Scientist: The target is human proteasome assembly chaperone 3: MEDTPLVISKQKTEVVCGVPTQVVCTAFSSHILVVVTQFGKMGTLVSLEPSSVASDVSKPVLTTKVLLGQDEPLIHVFAKNLVAFVSQEAGNRAVLLAVAVKDKSMEGLKALREVIRVCQVW

The starting nanobody, numbered sequentially along its chain, is: EVQLLESGGGEVQPGGSLRLSCAASGFTLGFAFMSWYRQAPGKQREWVSTIAFGVLKDYAESVKGRFTISRDNAKNTLYLQMSSLRAEDTAVYYCAKMKLVPVDDLTLRLVPDYWGQGTLVTVKP

The two are predicted to dock like this:
Amino acid sequence: MEDTPLVISKQKTEVVCGVPTQVVCTAFSSHILVVVTQFGKMGTLVSLEPSSVASDVSKPVLTTKVLLGQDEPLIHVFAKNLVAFVSQEAGNRAVLLAVAVKDKSMEGLKALREVIRVCQVW
Amino acid sequence: EVQLLESGGGEVQPGGSLRLSCAASGFTLGFAFMSWYRQAPGKQREWVSTIAFGVLKDYAESVKGRFTISRDNAKNTLYLQMSSLRAEDTAVYYCAKMKLVPVDDLTLRLVPDYWGQGTLVTVKP
């Protein structure tokens, strides 16, 4: 049995707000790994975990933690907006996000989500 | 040149524990995908566990809860902590450096790139 139940990965490079941007998504059993890089940099590593306790039954809460890099409030908001849909579509699977993007505008965010959707492995 | 050297194998009683080591050279473990595989007598080599980015860990169902993969970046060494060992865990254990290879324009597959020589684990009946 040479094949493993194995990691499926997809990648795409697109220009996002004038900057060449590579997205790689890799499916693990417990997590979706999403890597968004510009200029070959890995940036900030953020863990997004769905909460089992929610005050609104229709909306699971994602808890974010910065595992590597500078822990600023903006990165938590940006990470949630960028990949919450991944967690939701993947059956509330956790997401590990490595992101190196300077332009955190809404325009950039929407464009990045589309590239991530092209790399769907869930 | 990439080299992987396993150690820590030996004989143990059922229910016992061992810690396997895999010393890596020729690259750093940093953002590598690293795996353990094993091959029992008369069987195909099978995947045991993978660690990615030092934090994402995944395990074959047969070893979940008993084996723990980890790494030490300072020593450039991968570990497999095995506990609650059973006779069916008897095998030669290999570490592997993995790579992502294209399947098509969009899709990559994670496959072994380099193998160690293996270390034998024997769980006595």

Colleague: All structures and binding outcomes here are computed predictions, not measurements.

Scientist: The first candidate is p.Phe33Val + p.Leu100Tyr. In the binder's CDR1, Phe33 rests against target Phe28 and Leu33, while Leu100 in CDR3 grazes target Ser9. What happens?

Colleague: Predicted binding is about the same, so the starting design stays. Val33 has no stable partner, but Tyr100 meets target Ser9 and hydrogen-bonds to target Thr26. The gain may offset the loss.

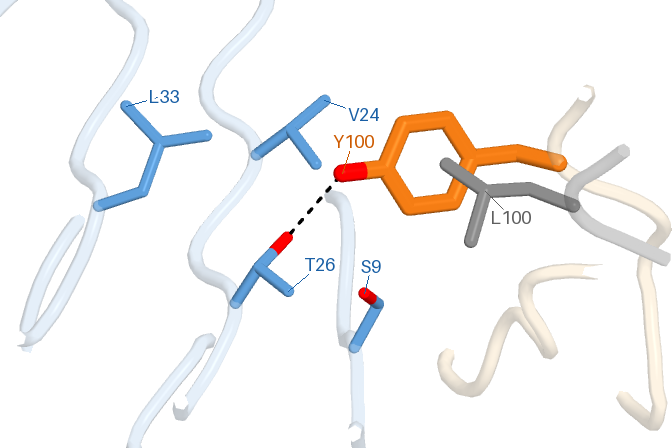
The p.Leu100Tyr site with target Ser9, Val24 and Thr26, showing the old side chain in gray, the new in orange and target residues in blue. Dashes in these pictures mark polar contacts in a single prediction; the text counts only contacts that most of the models share.

Scientist: What about p.Phe31Tyr + p.Phe53Ile + p.Thr107Ile? Phe31 in CDR1 touches target Met42, Phe53 in CDR2 covers target Leu33, Val35 and Met42, and Thr107 in CDR3 brushes target Ser9 and Lys10.

Colleague: It is a far poorer predicted binder, with no reliable placement on the target. Altering both rings may disrupt a hydrophobic patch, but there are no contacts to confirm that.

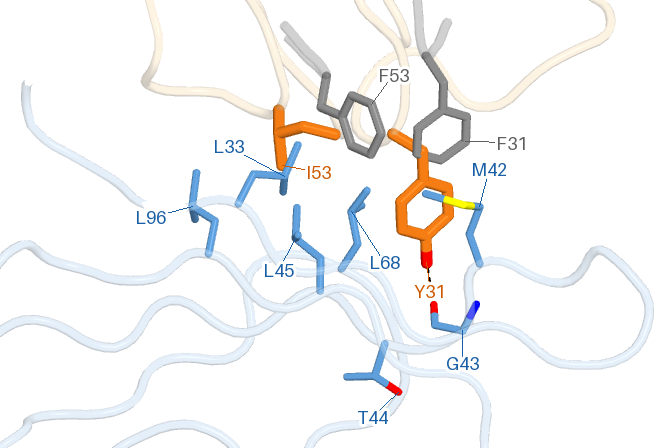
The p.Phe53Ile + p.Phe31Tyr sites with target Leu33, Met42 and Leu45.

Scientist: Next is p.Phe31Ile + p.Arg109Trp, replacing the ring on target Met42 and a CDR3 arginine with no lasting contact.

Colleague: Predicted affinity hardly moves, and neither substitution is kept. Ile31 only skims target Met42, while Trp109 hydrogen-bonds to the backbone of target Val7, possibly compensating.

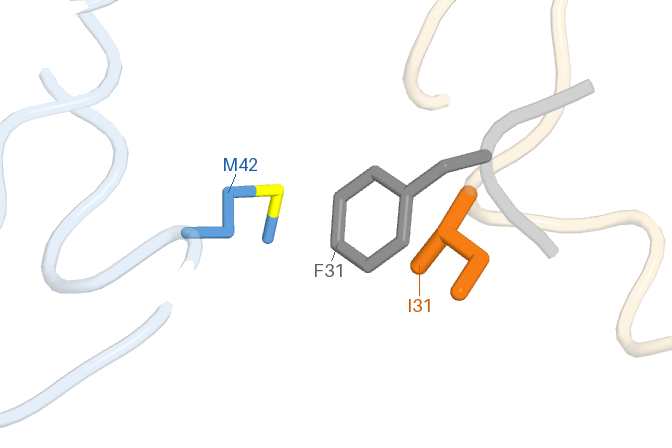
The p.Phe31Ile site with target Met42.

Scientist: And p.Asp58Ile + p.Leu106Glu + p.Arg109Leu? Asp58 in CDR2 lightly touches target Phe28 and Ser29. Leu106 in CDR3 lies against target Lys10 and Val118 and shares a backbone hydrogen bond with target Gln11. Binder Arg109 has no steady partner.

Colleague: Predicted binding is much weaker, and no dependable pose emerges. A charge may be unwelcome beside target Val118, though the other substitutions could also be responsible.

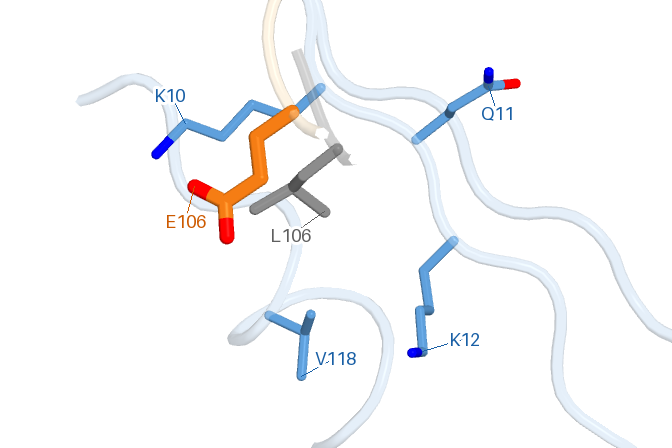
The p.Leu106Glu site with target Lys10, Gln11 and Val118.

Scientist: How does p.Leu56Arg + p.Asp58Gln fare? Leu56 in CDR2 sits among target Phe28, His31, Leu33 and Leu96, and binder Asp58 just reaches target Phe28 and Ser29.

Colleague: The pair is expected to hurt, and the binder's position becomes uncertain. A long, charged arginine plausibly fits badly in those largely nonpolar surroundings.

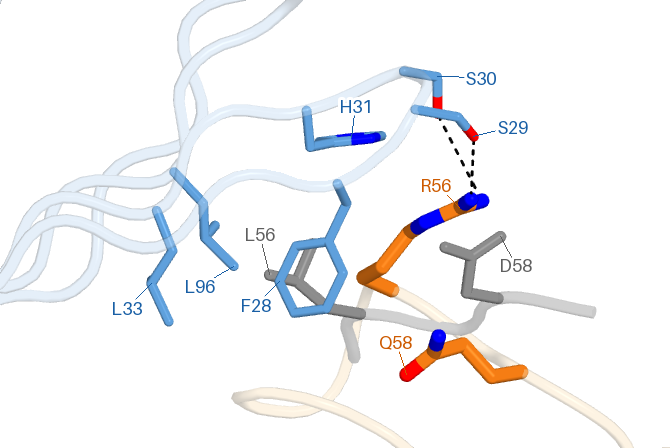
The p.Leu56Arg + p.Asp58Gln sites with target Phe28, Ser29, His31 and Leu96.

Scientist: Take p.Phe31Gly + p.Phe53Leu. Both old rings touch target Met42, and Phe53 also meets target Leu33 and Val35.

Colleague: Predicted affinity decreases. Gly31 holds no stable contact, and Leu53 only grazes target Leu33 and Met42, so the patch probably loses too much hydrophobic cover.

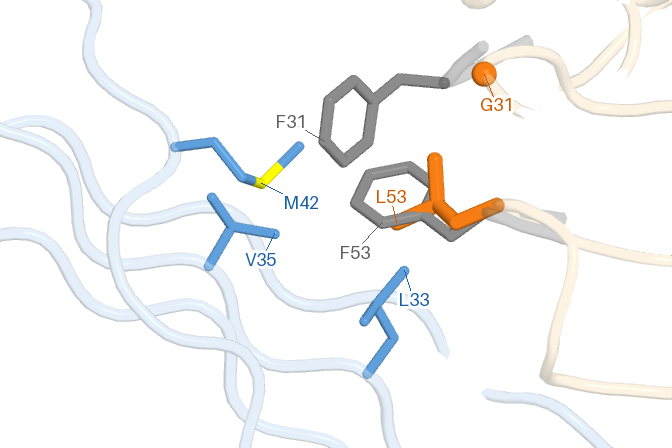
The p.Phe53Leu + p.Phe31Gly sites with target Leu33, Val35 and Met42.

Scientist: What of p.Gly30Ser + p.Phe31Gly + p.Asp113Glu? Gly30 in CDR1 and Asp113 in CDR3 lack steady contacts, while Phe31 leans on target Met42.

Colleague: This is probably a poorer predicted binder. None of the new residues engages the target, and the pose shifts, perhaps because the ring served as an anchor.

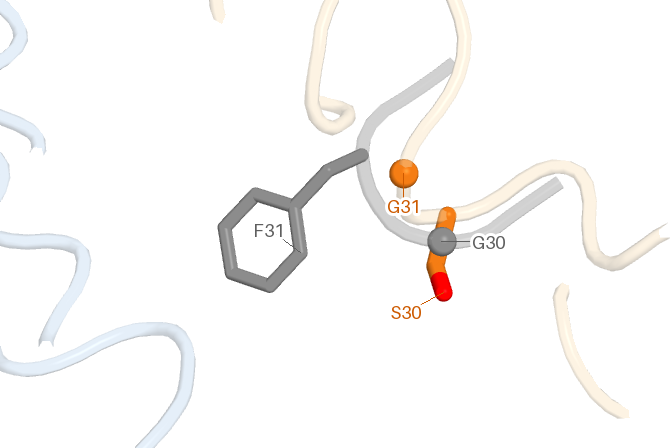
The p.Phe31Gly + p.Gly30Ser sites, with the old binder laid onto the new pose and no target residue near enough to draw.

Scientist: Now p.Phe53Leu + p.Leu56Ala. Binder Phe53 covers target Leu33, Val35 and Met42, and binder Leu56 contacts target Phe28, His31, Leu33 and Leu96.

Colleague: Predicted binding is far stronger, making this the best design so far. Leu53 nestles against target Leu33, Leu45 and Leu96, Ala56 retains target Phe28 and His31, and binder Phe31 gains target Leu45 and Ala98. Smaller side chains may let the loops settle more snugly. Leu53 also appeared in a losing candidate with Gly31 and Leu56, so its neighbours seem to matter.

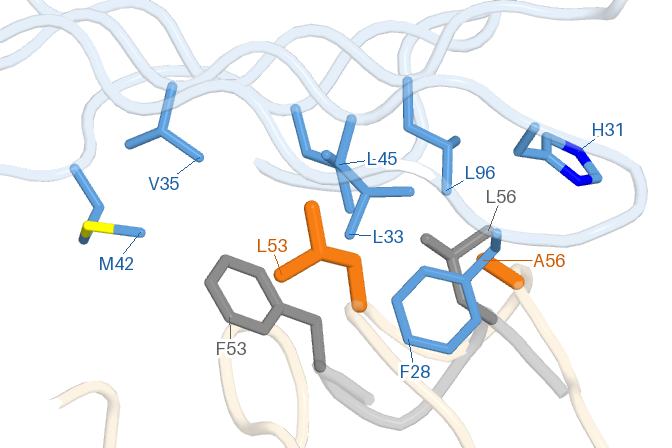
The p.Phe53Leu + p.Leu56Ala sites with target Phe28, His31, Leu33, Leu45 and Leu96.

Scientist: On that design, what does p.Phe31Tyr + p.Val55Tyr do? Binder Phe31 now touches target Met42, Leu45, Leu68 and Ala98, and Val55 in CDR2 touches target His31 and Leu96.

Colleague: Predicted affinity increases, and both substitutions carry forward. Tyr31 contacts target Met42, Gly43 and Leu68, hydrogen-bonding to the glycine's backbone. Tyr55 lies across target Leu67 and Leu96. Either the new bond or the broader side chain at 55 could explain the gain.

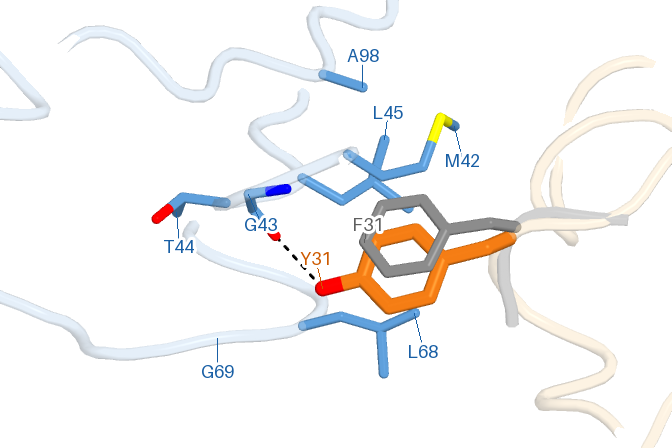
The p.Phe31Tyr site with target Met42, Gly43 and Leu68.

Scientist: Then comes p.Gly30Ser + p.Tyr31Phe + p.Thr107Asn. Binder Gly30 skims target Leu45 and Leu68, Tyr31 has that bond to target Gly43, and Thr107 brushes target Ser9 and Lys10.

Colleague: It is a better predicted binder and becomes the best design so far. Phe31 gives up the bond but regains target Leu45 and Ala98, and binder Tyr55 also reaches target Leu45. Ser30 and Asn107 make only glancing contacts. Nonpolar packing may be worth more here than the hydrogen bond, though no substitution is isolated.

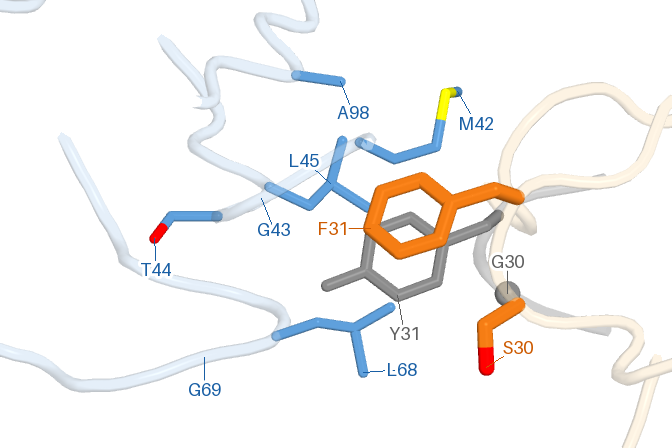
The p.Tyr31Phe + p.Gly30Ser sites with target Met42, Gly43, Leu45, Leu68 and Ala98.

Scientist: What about p.Phe31Gly + p.Ala56Leu? Binder Phe31 sits among target Met42, Leu45, Leu68 and Ala98, and Ala56 against target Phe28, His31 and Leu33.

Colleague: Predicted affinity decreases sharply. Gly31 loses the ring's contacts, Leu56 meets target Phe28, His31 and Leu96, and the binder shifts. Removing an anchor while restoring bulk probably undoes the close fit.

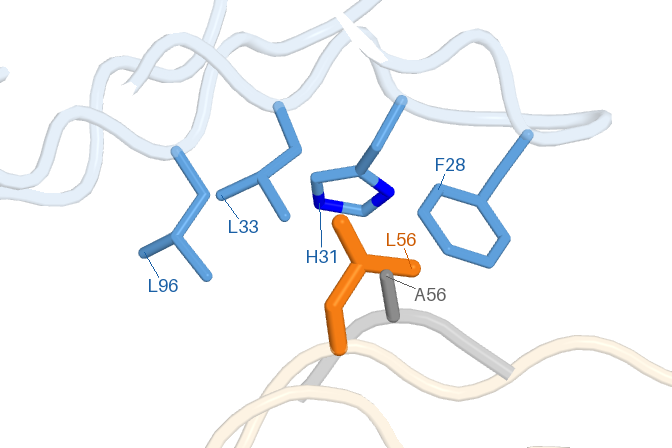
The p.Ala56Leu site with target Phe28, His31, Leu33 and Leu96.

Scientist: And p.Tyr55Leu + p.Asp58Thr? Binder Tyr55 spans target Leu45, Leu67 and Leu96. Binder Asp58 now rests on target Phe28 and hydrogen-bonds to the backbone and side chain of target Ser29.

Colleague: Predicted binding is weaker. Leu55 no longer reaches target Leu45, and Thr58 keeps target Phe28 but drops the bonds to target Ser29. Either loss could matter.

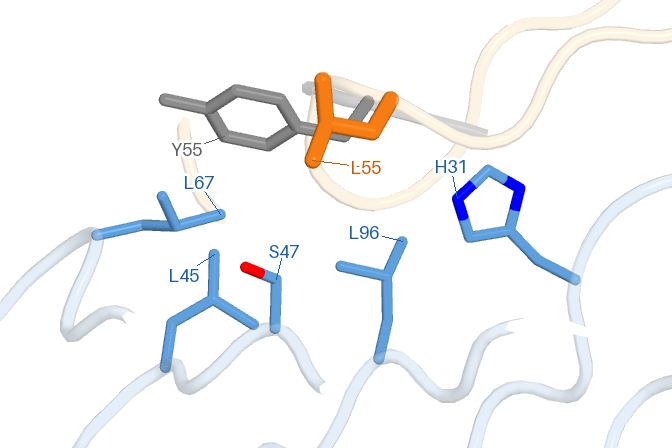
The p.Tyr55Leu site with target Leu45, Leu67 and Leu96.

Scientist: Consider p.Tyr55Phe + p.Met98Phe. Binder Tyr55 covers those same leucines, and Met98 in CDR3 touches target Pro5.

Colleague: Predicted affinity is essentially unchanged, so neither is adopted. Both new rings keep their predecessors' partners, suggesting the tyrosine hydroxyl is dispensable. Binder Phe31 loses some packing, perhaps balanced by framework Tyr37 engaging target Asp3.

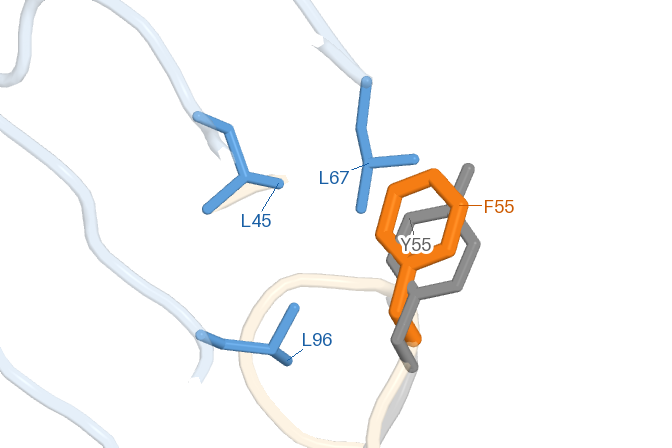
The p.Tyr55Phe site with target Leu45, Leu67 and Leu96.

Scientist: Next is p.Tyr55Ile + p.Ala56Leu + p.Asn107Trp. That replaces the ring on the target leucines, the alanine against target Phe28, His31 and Leu33, and an asparagine grazing target Ser9 and Lys10.

Colleague: Together they are expected to hurt badly. Ile55 touches target His31 and Leu96, Leu56 adds target Leu96, and Trp107 lies on target Ile8 and Lys10. However, binder Phe31 loses target Leu45 and Ala98. Leucine at 56 may wedge the surfaces apart despite the added contacts.

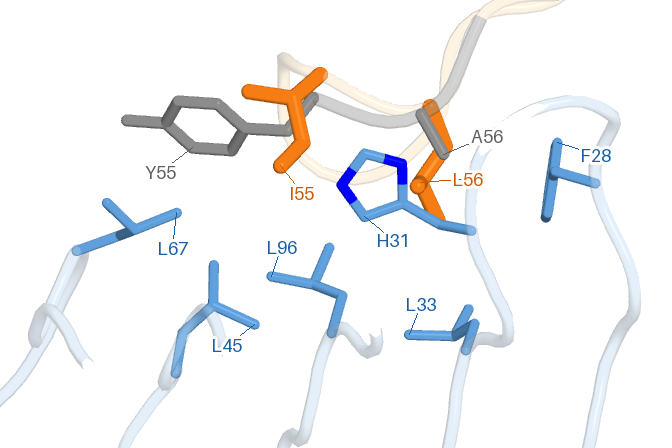
The p.Ala56Leu + p.Tyr55Ile sites with target Phe28, His31, Leu33 and Leu96.

Scientist: How about p.Asp58Arg + p.Leu108His + p.Leu110Tyr? Binder Asp58 bonds to target Ser29. In CDR3, Leu108 pairs backbones with target Ser9 and contacts target Ser9, Gln11 and Val24, while Leu110 covers target Pro5 and Val7.

Colleague: This is a much poorer predicted binder. Arg58 touches target Val7 and Phe28 but loses the serine bonds. His108 keeps the backbone pairing but loses target Val24, and Tyr110 makes only faint contacts. Both polar and hydrophobic fit appear to suffer.

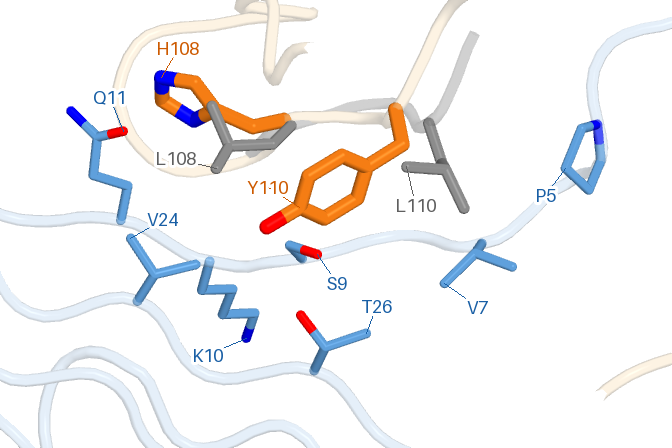
The p.Leu108His + p.Leu110Tyr sites with target Pro5, Val7, Ser9, Gln11 and Val24.

Scientist: What does p.Tyr55Ile + p.Leu100Gln do? Binder Tyr55 lies over target Leu45, Leu67 and Leu96, and Leu100 just reaches target Ser9, Val24 and Thr26.

Colleague: Predicted affinity decreases. Gln100 hydrogen-bonds to target Ser9 and Thr26, while Ile55 trades target Leu45 for His31, and binder Phe31 loses target Leu45 and Ala98. The new bonds may not repay the lost packing and the cost of stripping water from glutamine.

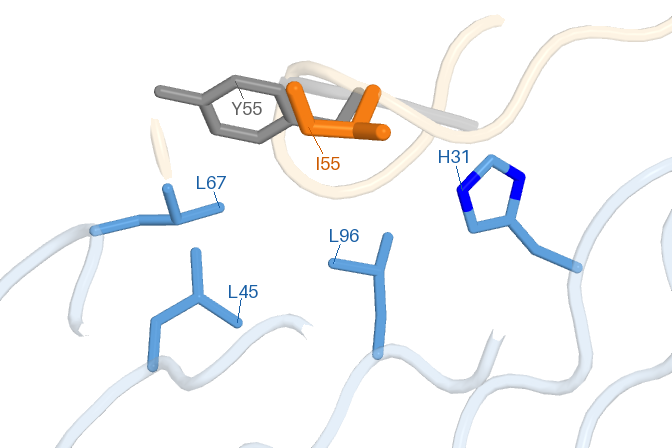
The p.Tyr55Ile site with target His31, Leu45, Leu67 and Leu96.

Scientist: And p.Tyr55Ile + p.Asp58Glu + p.Leu100Phe? Those are the same tyrosine and lightly engaged leucine, plus the aspartate bonded to target Ser29.

Colleague: Predicted binding stays about level, and the best design so far stands. Ile55 again contacts target His31, Leu67 and Leu96, Glu58 preserves the bonds to target Ser29, and Phe100 rests on target Ser9. Isoleucine at 55 thus seems tolerable in some combinations, so it may not explain the earlier losses alone.

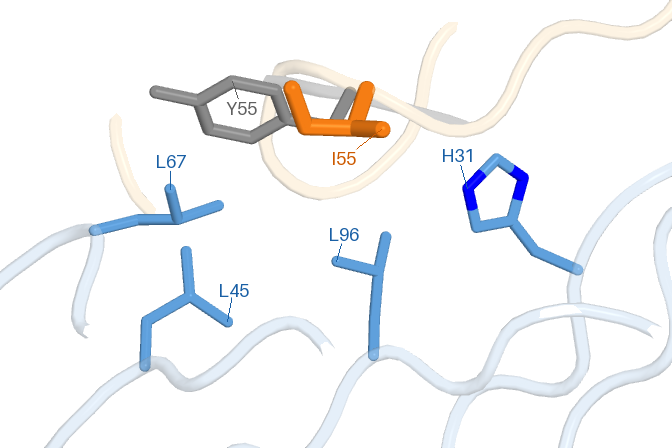
The p.Tyr55Ile site beside target His31, Leu45, Leu67 and Leu96.

Scientist: What of p.Tyr55Phe + p.Asp58Tyr + p.Leu108Met? Binder Tyr55 covers the target leucines, Asp58 engages target Phe28 and Ser29, and Leu108 meets target Ser9, Gln11 and Val24.

Colleague: Predicted binding is far weaker, with no trustworthy pose to inspect. Since Phe55 was tolerated earlier, the substitutions at 58 and 108 are the likelier causes.

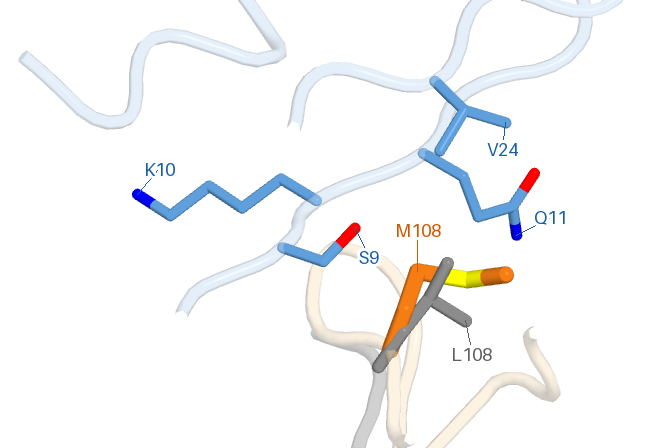
The p.Leu108Met site with target Ser9, Gln11 and Val24.

Scientist: Which design is best overall?

Colleague: The one carrying p.Gly30Ser + p.Phe53Leu + p.Val55Tyr + p.Leu56Ala + p.Thr107Asn, a far better predicted binder than the start: EVQLLESGGGEVQPGGSLRLSCAASGFTLSFAFMSWYRQAPGKQREWVSTIALGYAKDYAESVKGRFTISRDNAKNTLYLQMSSLRAEDTAVYYCAKMKLVPVDDLNLRLVPDYWGQGTLVTVKP

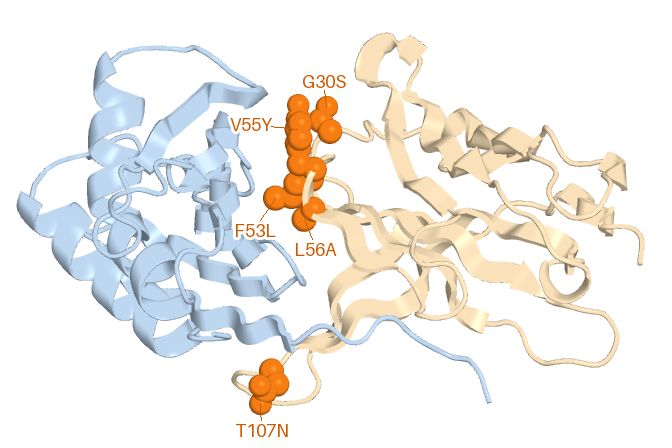
The whole final complex, with the target in pale blue, the binder in pale orange and side chains that differ from the start as orange spheres.

Scientist: So what does this target want from a binder?

Colleague: The predictions favor closely fitted hydrophobic cover over its strands. That means phenylalanine at binder position 31 against target Met42, Leu45, Leu68 and Ala98, and leucine at 53 paired with a small alanine at 56 around target Leu33. Tyrosine at 55 suits the target's leucines, with phenylalanine or isoleucine tolerated in some combinations. Binder Phe33 adds cover over target Phe28.

They also favor aspartate or glutamate at binder position 58 to hydrogen-bond with target Ser29. In CDR3, Leu106 and Leu108 pair backbones with target Gln11 and Ser9, while Leu110 and framework Trp47 hold the target's N-terminal stretch.

The substitutions to avoid, judging from combined changes, are glycine at binder position 31, bulk or charge at 56, loss of the acid at 58, and replacement of the leucines at 106, 108 and 110.